# A nanobody against the helical face of a hemerythrin-like protein

The site on this hemerythrin-like domain-containing protein from *Magnetospirillum* poses a problem of mixed chemistry. Aromatic side chains and glycines lie among charged residues on a helical surface, next to the N-terminal loop. A binder has to cover the greasy parts without stripping water from polar groups that it cannot then satisfy.

Target sequence: MDGLNVGVAALDEAHRDMFYLMGDLSEAVHAKSVRAALAMARDFVAKVEGHFDVEGEMMTRLGFPGAAVHQAKHAATRDKVIDLERALSDENLGLASSILGELESVYFRELLNEDMILANYSSAQAS

Starting nanobody: QVQLQESGGGLVQAGGSLRLSCAASGNTSSIYLMGWYRQAPGKEREFVAAIFVSGNTIYADSVKGRFTISRDNAKNTVYLQMNSLKPEDTAVYYCASLNPDYWGQGTQVTVSS

A model of the two together, with the target as the first chain:
Amino acid sequence: MDGLNVGVAALDEAHRDMFYLMGDLSEAVHAKSVRAALAMARDFVAKVEGHFDVEGEMMTRLGFPGAAVHQAKHAATRDKVIDLERALSDENLGLASSILGELESVYFRELLNEDMILANYSSAQAS
Amino acid sequence: QVQLQESGGGLVQAGGSLRLSCAASGNTSSIYLMGWYRQAPGKEREFVAAIFVSGNTIYADSVKGRFTISRDNAKNTVYLQMNSLKPEDTAVYYCASLNPDYWGQGTQVTVSS
Repeated sequence: MDGLNVGVAALDEAHRDMFYLMGDLSEAVHAKSVRAALAMARDFVAKVEGHFDVEGEMMTRLGFPGAAVHQAKHAATRDKVIDLERALSDENLGLASSILGELESVYFRELLNEDMILANYSSAQAS
Repeated sequence: QVQLQESGGGLVQAGGSLRLSCAASGNTSSIYLMGWYRQAPGKEREFVAAIFVSGNTIYADSVKGRFTISRDNAKNTVYLQMNSLKPEDTAVYYCASLNPDYWGQGTQVTVSS
């Protein structure tokens, strides 16, 4: 779904990949495929960290004034993704399912909003 | 290229209601995320609402409280109930999905004063 795009190709590509992997992960948890879900969760942690690294470099390069707020939301989201991996490592599928629901309803909505603010700032600097 | 099929658009007076539907044709796979976008003449396409296979929803601020998105996972179909319609809701409404990716061709919604 391209419509969740923030208008910066690198950010949009990462968001699509994360949502796509969330879909695969949700299916694996529902199917009770614990080993597959755990492998996907580890990949998800890596993708989320990579996305945050790209944004961190972007914010530094631009002198983005909202960087502290943005990084705080990164930390909260990162903690939740790590909690998901831990729940799957413990084979706690109920907790894993609950954490996926929180990622969908709260954390990634906030992430997309903050990334839109950053993308708009980036565009204003380039003009 | 696989496309989503929108229906339910039309002309309605301000304050009225419409219900849009969007179904994926020929697809046997579950769709993780489905949603709606709209584009008014001379304006950029904007996000309206989306719903996860879990039933969790996301709404644009401009439609919160007036629009309700829902889905029937067995049919891979999403619905958008639009209440308290305003002339500024006039647009072509597009359905889109992720995992797997599908596109709609759009349905016109026109709200007259």

Both chains are numbered sequentially, without an antibody numbering scheme, and all mutations are in the nanobody. Nothing was measured experimentally; the structures and binding effects are computational predictions.

In the starting model, the nanobody's Tyr32, Ser54 and Asn56 hydrogen-bonded to the target's Glu104. Its Phe52 and Leu98 packed against target Phe19, while framework residues met the N-terminal loop. Each trial was built on, and compared with, the best design up to that point, called the reference.

## CDR1 and CDR2 against the helices

In trial 1, the predicted effect of M34Y on binding was a reduction. Met34, in CDR1, had only grazed the target's Met1; tyrosine made no lasting contact, and the nanobody's Leu98 lost its packing on target Arg16. The larger ring may have disturbed the neighbouring loops.

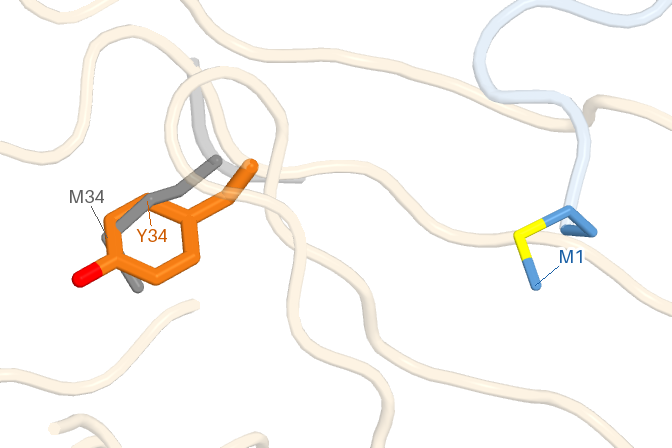
M34Y beside target Met1, with the old side chain gray, the new one orange and target residues blue. In every panel, a dashed line is a polar contact in that particular model; the text goes by what most predictions agree on, which may be fewer bonds.

Trial 2 combined I31L and F52L, and yielded a much looser predicted binder. Ile31 in CDR1 had no stable contact, whereas Phe52 in CDR2 lay against the target's Phe19 and Glu104. The variant could not be placed reliably. Losing the ring is the likelier cause, though the mutations were not separated.

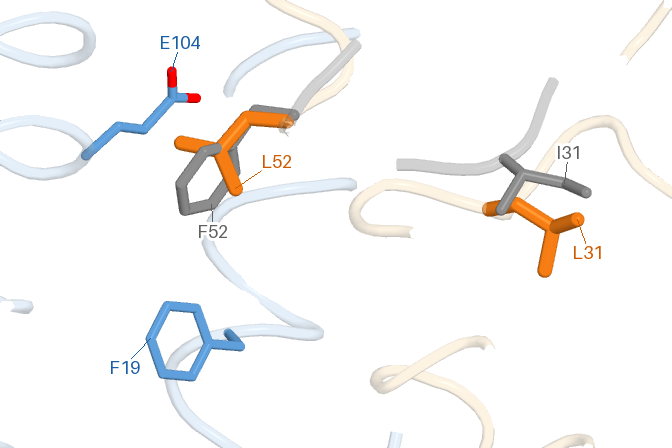
I31L and F52L overlaid on the earlier pose, with target Phe19 and Glu104.

In trial 3, Y59W was predicted to benefit binding, and it became the reference. Tyr59 in CDR2 had brushed the target's Arg109, and tryptophan brushed Asn113 instead. Such marginal contacts do not explain the gain.

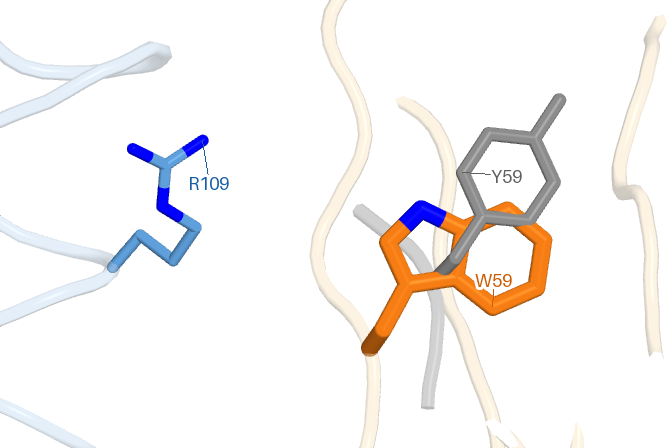
Y59W with target Arg109.

Trial 4 made I58T, and the computed effect was a reduction in binding. Ile58 in CDR2 had packed on the target's Phe19 and Arg109. Threonine kept only Arg109, which Trp59 now also reached. In this pose, the smaller, more polar side chain probably gave up useful hydrophobic contact.

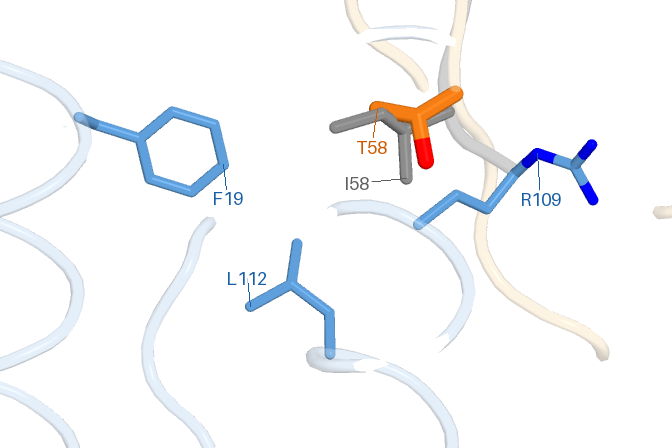
I58T with target Phe19, Arg109 and Leu112.

## The CDR3 edge and the central aromatics

In trial 5, N99Y gave a far looser predicted binder. Asn99 in CDR3 had packed on the target's Tyr20 and hydrogen-bonded to its backbone and to Asp24. Tyrosine kept the Asp24 bond and added packing there, but lost the backbone bond, while Leu98 came off target Arg16. The ring may have been too bulky for this edge.

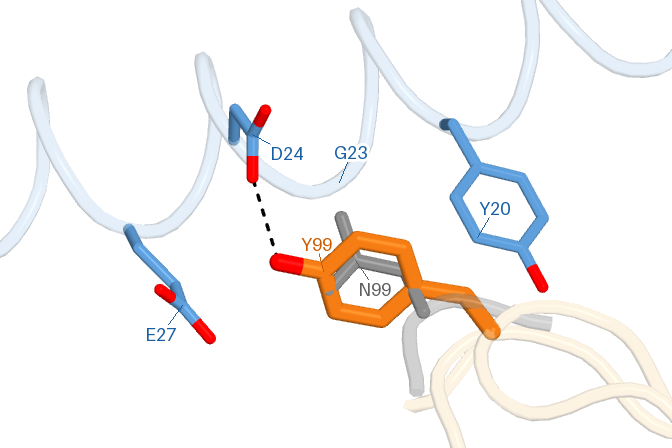
N99Y with target Tyr20, Gly23, Asp24 and Glu27.

Trial 6 paired Y32L with F52L and was predicted to be severely detrimental. Tyr32 in CDR1 had covered the target's Met22 and Gly23 and hydrogen-bonded to Glu104, against which Phe52 also packed. No dependable pose emerged. Leucine offers neither a flat face nor a hydroxyl, but the blame cannot be divided between the positions.

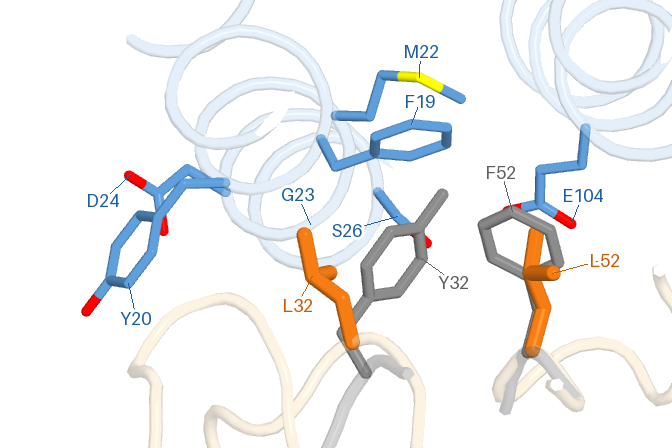
Y32L and F52L overlaid on the earlier pose, with target residues including Phe19, Met22, Gly23 and Glu104.

## The CDR2 strands and their neighbours

Trial 7 introduced A50G and T57L, and the predicted effect was an improvement, so both entered the reference. Neither CDR2 position did much directly: glycine gave up a faint contact with the target's Met1, and leucine just reached Ser105.

The whole nanobody shifted, however. Tyr32 gained target Phe19 and Ser26, and Leu33 gained Phe108, while Phe47 left Leu4 and Ser54 lost its bond to Glu104. Better seating on the target's aromatics plausibly explains the gain, though neither mutation can be credited alone.

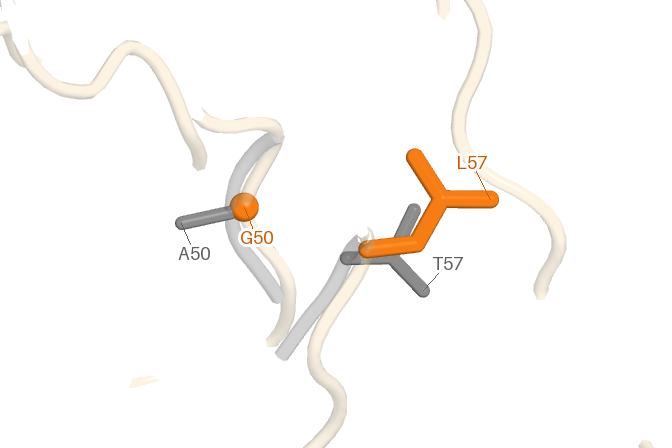
A50G and T57L, with the old binder overlaid on the new pose and no target residue near enough to draw.

Trial 8 applied N99Y to this reference and yielded a looser predicted binder. Asn99 now packed on the target's Phe19 and Tyr20, and tyrosine added Gly23 and a hydrogen bond to Asp24. Elsewhere some contacts formed, but the nanobody's Tyr37 lost its bond to the backbone of target Gly3, and Ile58 left Ser105. Accommodating the ring apparently cost more than it returned.

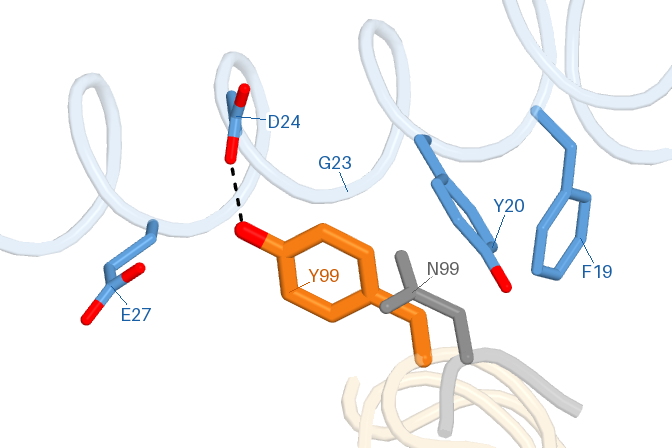
N99Y with target Phe19, Tyr20, Gly23, Asp24 and Glu27.

In trial 9, I58Y was predicted to be strongly detrimental. Ile58 had rested on the target's Ser105 and Phe108, whereas tyrosine reached Leu4 and Arg109. The nanobody's Leu33, Phe47 and Phe52 all lost Phe108 too, suggesting that the larger side chain pried this patch apart.

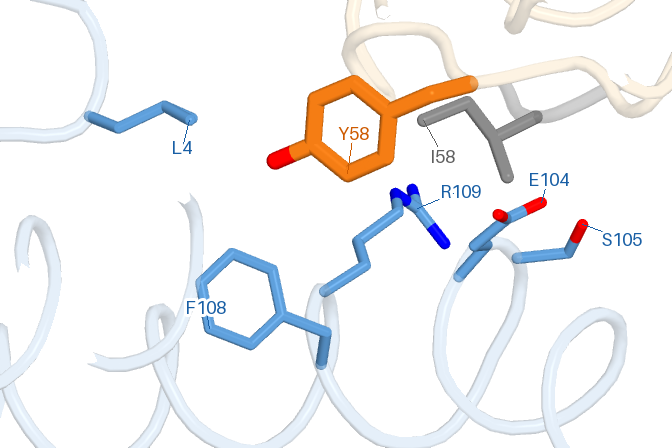
I58Y with target Leu4, Glu104, Ser105, Phe108 and Arg109.

## The N-terminal loop and the middle of the site

Trial 10 made D101F, and the modelled effect on binding was a large reduction. Asp101 in CDR3 had packed against the target's Met1. A phenyl ring might seem a natural partner for methionine, but the complex no longer settled into a credible arrangement.

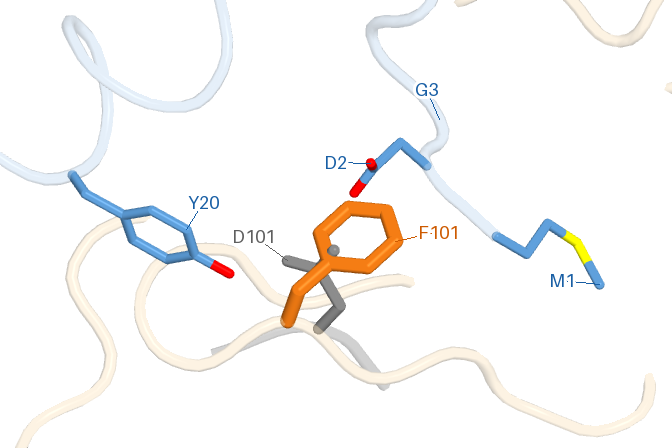
D101F with target Met1, Asp2, Gly3 and Tyr20.

In trial 11, Y32F yielded a much looser predicted binder. Phenylalanine kept all of the tyrosine's packing partners but could not hydrogen-bond to the target's Glu104. Ser54 regained its bond to that glutamate, and Phe52 lost target Phe108. Since only a hydroxyl was removed, I infer that it anchors the pose by satisfying a partly covered carboxylate.

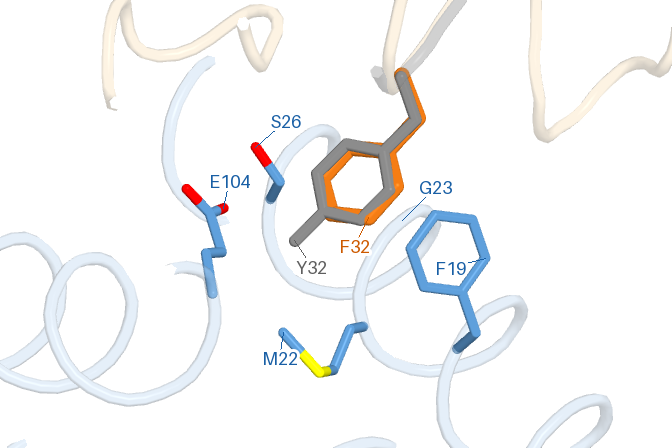
Y32F with target Phe19, Met22, Gly23, Ser26 and Glu104.

In trial 12, D101A was predicted to be very damaging. Trimming the aspartate beside the target's Met1 left the pose uncertain. As a small replacement fared like a large one, crowding alone is an unlikely explanation.

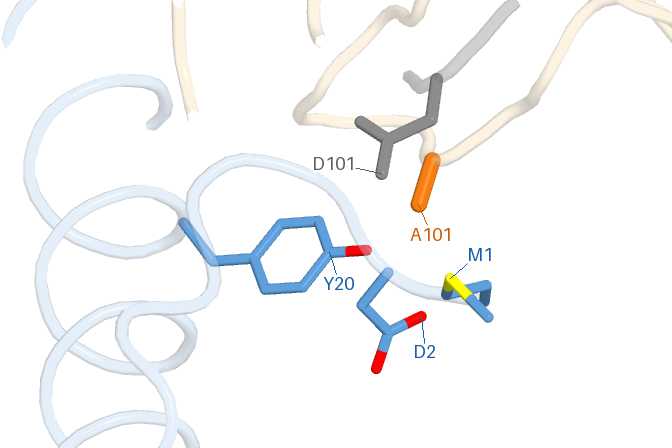
D101A with target Met1, Asp2 and Tyr20.

Trial 13 combined L33F and L98I, and the predicted effect was a reduction. In CDR1, Phe33 kept the target's Phe19 but lost Phe108, as did the nanobody's Phe47 and Phe52. In CDR3, Ile98 stayed on Phe19 and traded Leu4 for Met1 and Tyr20. Uncovering Phe108 probably mattered, though either mutation could be responsible.

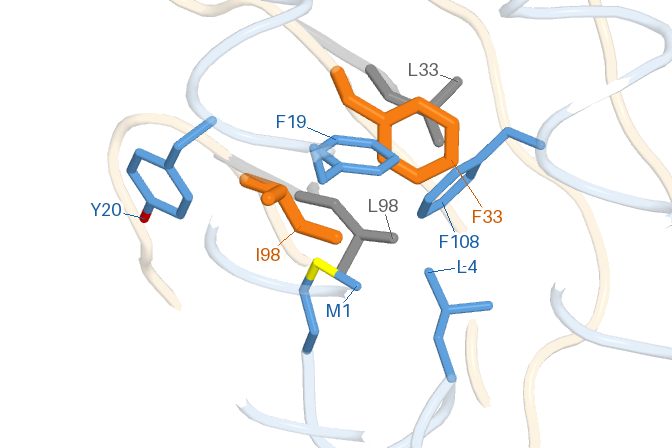
L33F and L98I with target Met1, Leu4, Phe19, Tyr20 and Phe108.

Trial 14, F52Y with I58Y, gave a far looser binder by prediction. Both original residues had packed on the target's Phe108, and the variant had no trustworthy placement. I58Y had already been costly alone, so this said little about position 52.

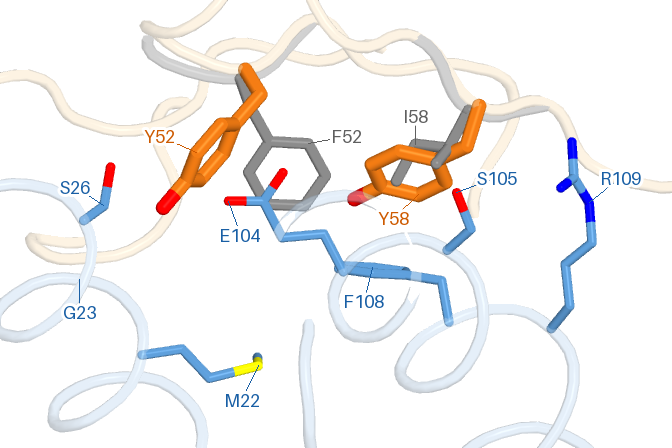
F52Y and I58Y overlaid on the earlier pose, with target residues including Glu104, Ser105, Phe108 and Arg109.

In trial 15, D101I was predicted to harm binding greatly. With isoleucine replacing the aspartate next to target Met1, the pose was again unresolved. All three replacements removed the carboxylate, which may support the CDR3 conformation or make a polar contact.

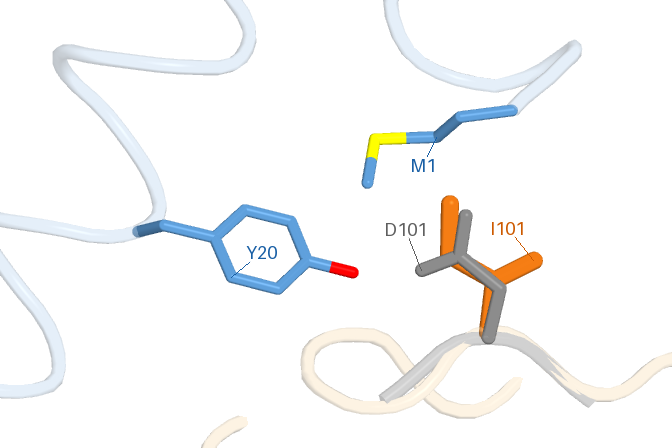
D101I overlaid on the earlier pose, with target Met1 and Tyr20.

## CDR2 from Ser105 to Phe19

Trial 16 returned to I58T, and the predicted effect was an improvement, making it the reference. Threonine kept the packing on the target's Ser105 and added a hydrogen bond to its backbone. Positions 58 and 52 both let go of Phe108, but the nanobody's Asp61 gained contact with target Arg109. Unlike in trial 4, the hydroxyl found a partner, presumably because the pose had shifted.

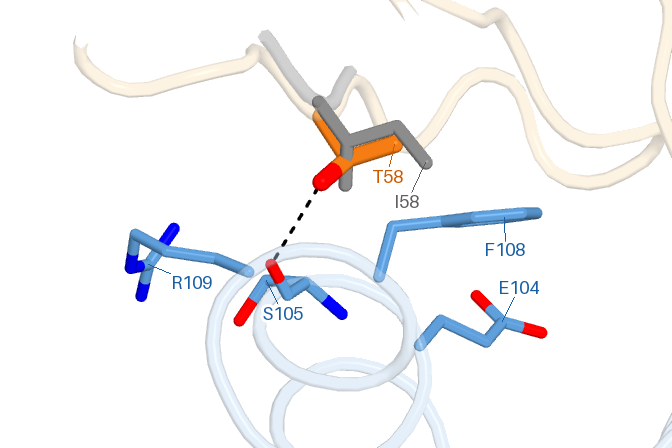
I58T with target Glu104, Ser105, Phe108 and Arg109.

In trial 17, F52R yielded a much looser predicted binder. Phe52 had packed on the target's Phe19 and Glu104. Arginine could in principle pair with that glutamate, yet no convincing pose was found, suggesting that charge cannot substitute for the ring.

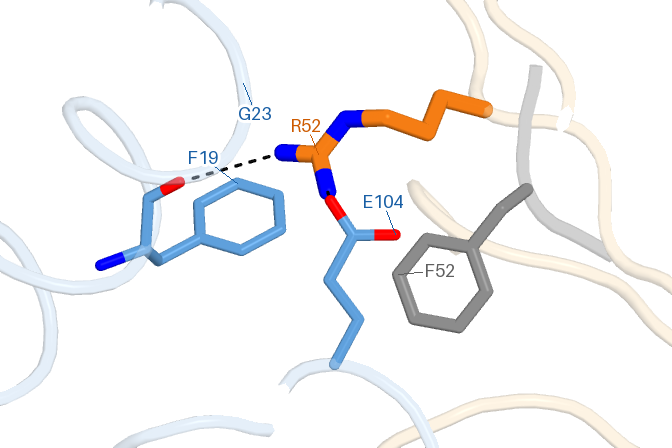
F52R with target Phe19, Gly23 and Glu104.

In trial 18, F52Y alone was predicted to be highly detrimental. Adding just a hydroxyl to the ring beside target Phe19 and Glu104 left the binding mode undefined. There may be neither room nor a partner for it.

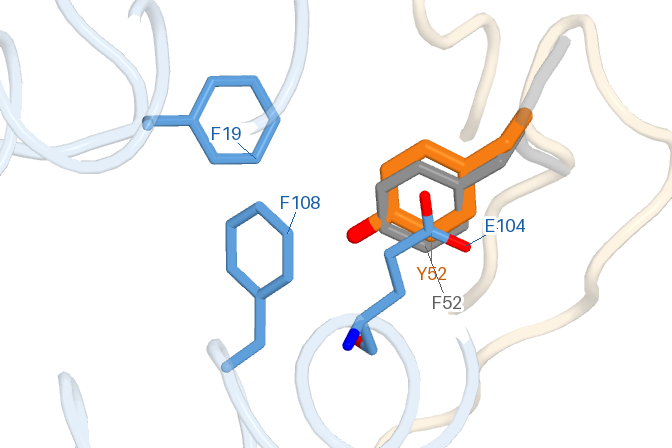
F52Y overlaid on the earlier pose, with target Phe19, Glu104 and Phe108.

Trial 19 paired F52K with N99L, and the computed effect was a large reduction in binding. The nanobody adopted a different pose. Lys52 formed a salt bridge with the target's Glu27, away from Phe19, while Leu99 kept Phe19 and exchanged Tyr20 for Met22 and Glu104. These contacts apparently could not replace the earlier fit, although neither mutation was isolated.

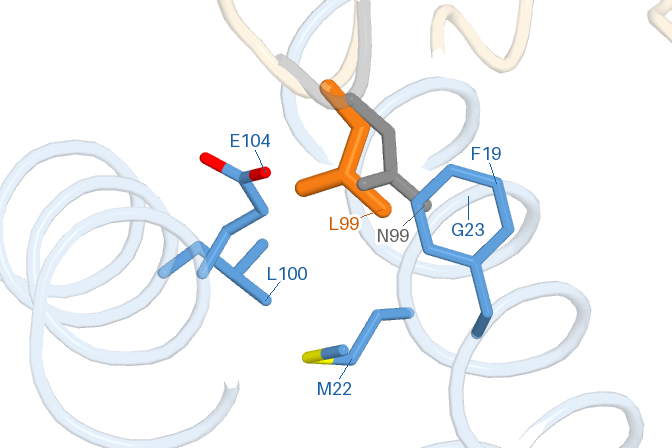
N99L, with the old binder overlaid on the new pose, beside target Phe19, Met22, Gly23, Leu100 and Glu104.

## The complete interface

The best design came from trial 16 and carried A50G, T57L, I58T and Y59W. It was predicted to bind far better than the starting nanobody, with a confidently modelled interface.

Final sequence: QVQLQESGGGLVQAGGSLRLSCAASGNTSSIYLMGWYRQAPGKEREFVAGIFVSGNLTWADSVKGRFTISRDNAKNTVYLQMNSLKPEDTAVYYCASLNPDYWGQGTQVTVSS

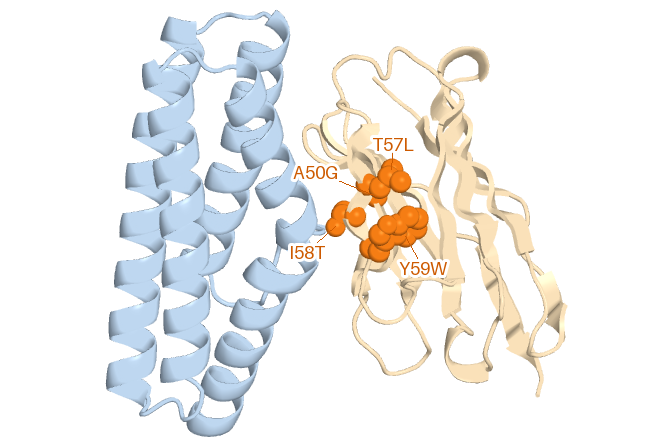
The final complex, with the target pale blue, the binder pale orange and side chains that differ from the start as orange spheres.

The predictions favor a binder that covers the target's Phe19 and Phe108 while satisfying Glu104. On the nanobody, that means tyrosine at 32 for its ring and hydroxyl, phenylalanine at 52, and leucines at 33 and 98. In the final model, Phe47 also covered Phe108, and Asn56 gave Glu104 another hydrogen bond.

Around this centre, they favor compact polar residues: Asn99 against target Phe19 and Tyr20, Thr58 where it can reach the Ser105 backbone, and Asp101, which hydrogen-bonded to Tyr20 despite lying near the like-charged Asp2. Framework residues completed the interface, with Asp61 forming a salt bridge to target Arg109 and Tyr37 bonding to the Gly3 backbone. Trp59 and the Gly50–Leu57 pair were favored despite little direct contact.

The predictions argue against tyrosine at 34, 58 or 99, added charge or a hydroxyl at 52, removal of the Tyr32 hydroxyl, and nonpolar replacements for Asp101.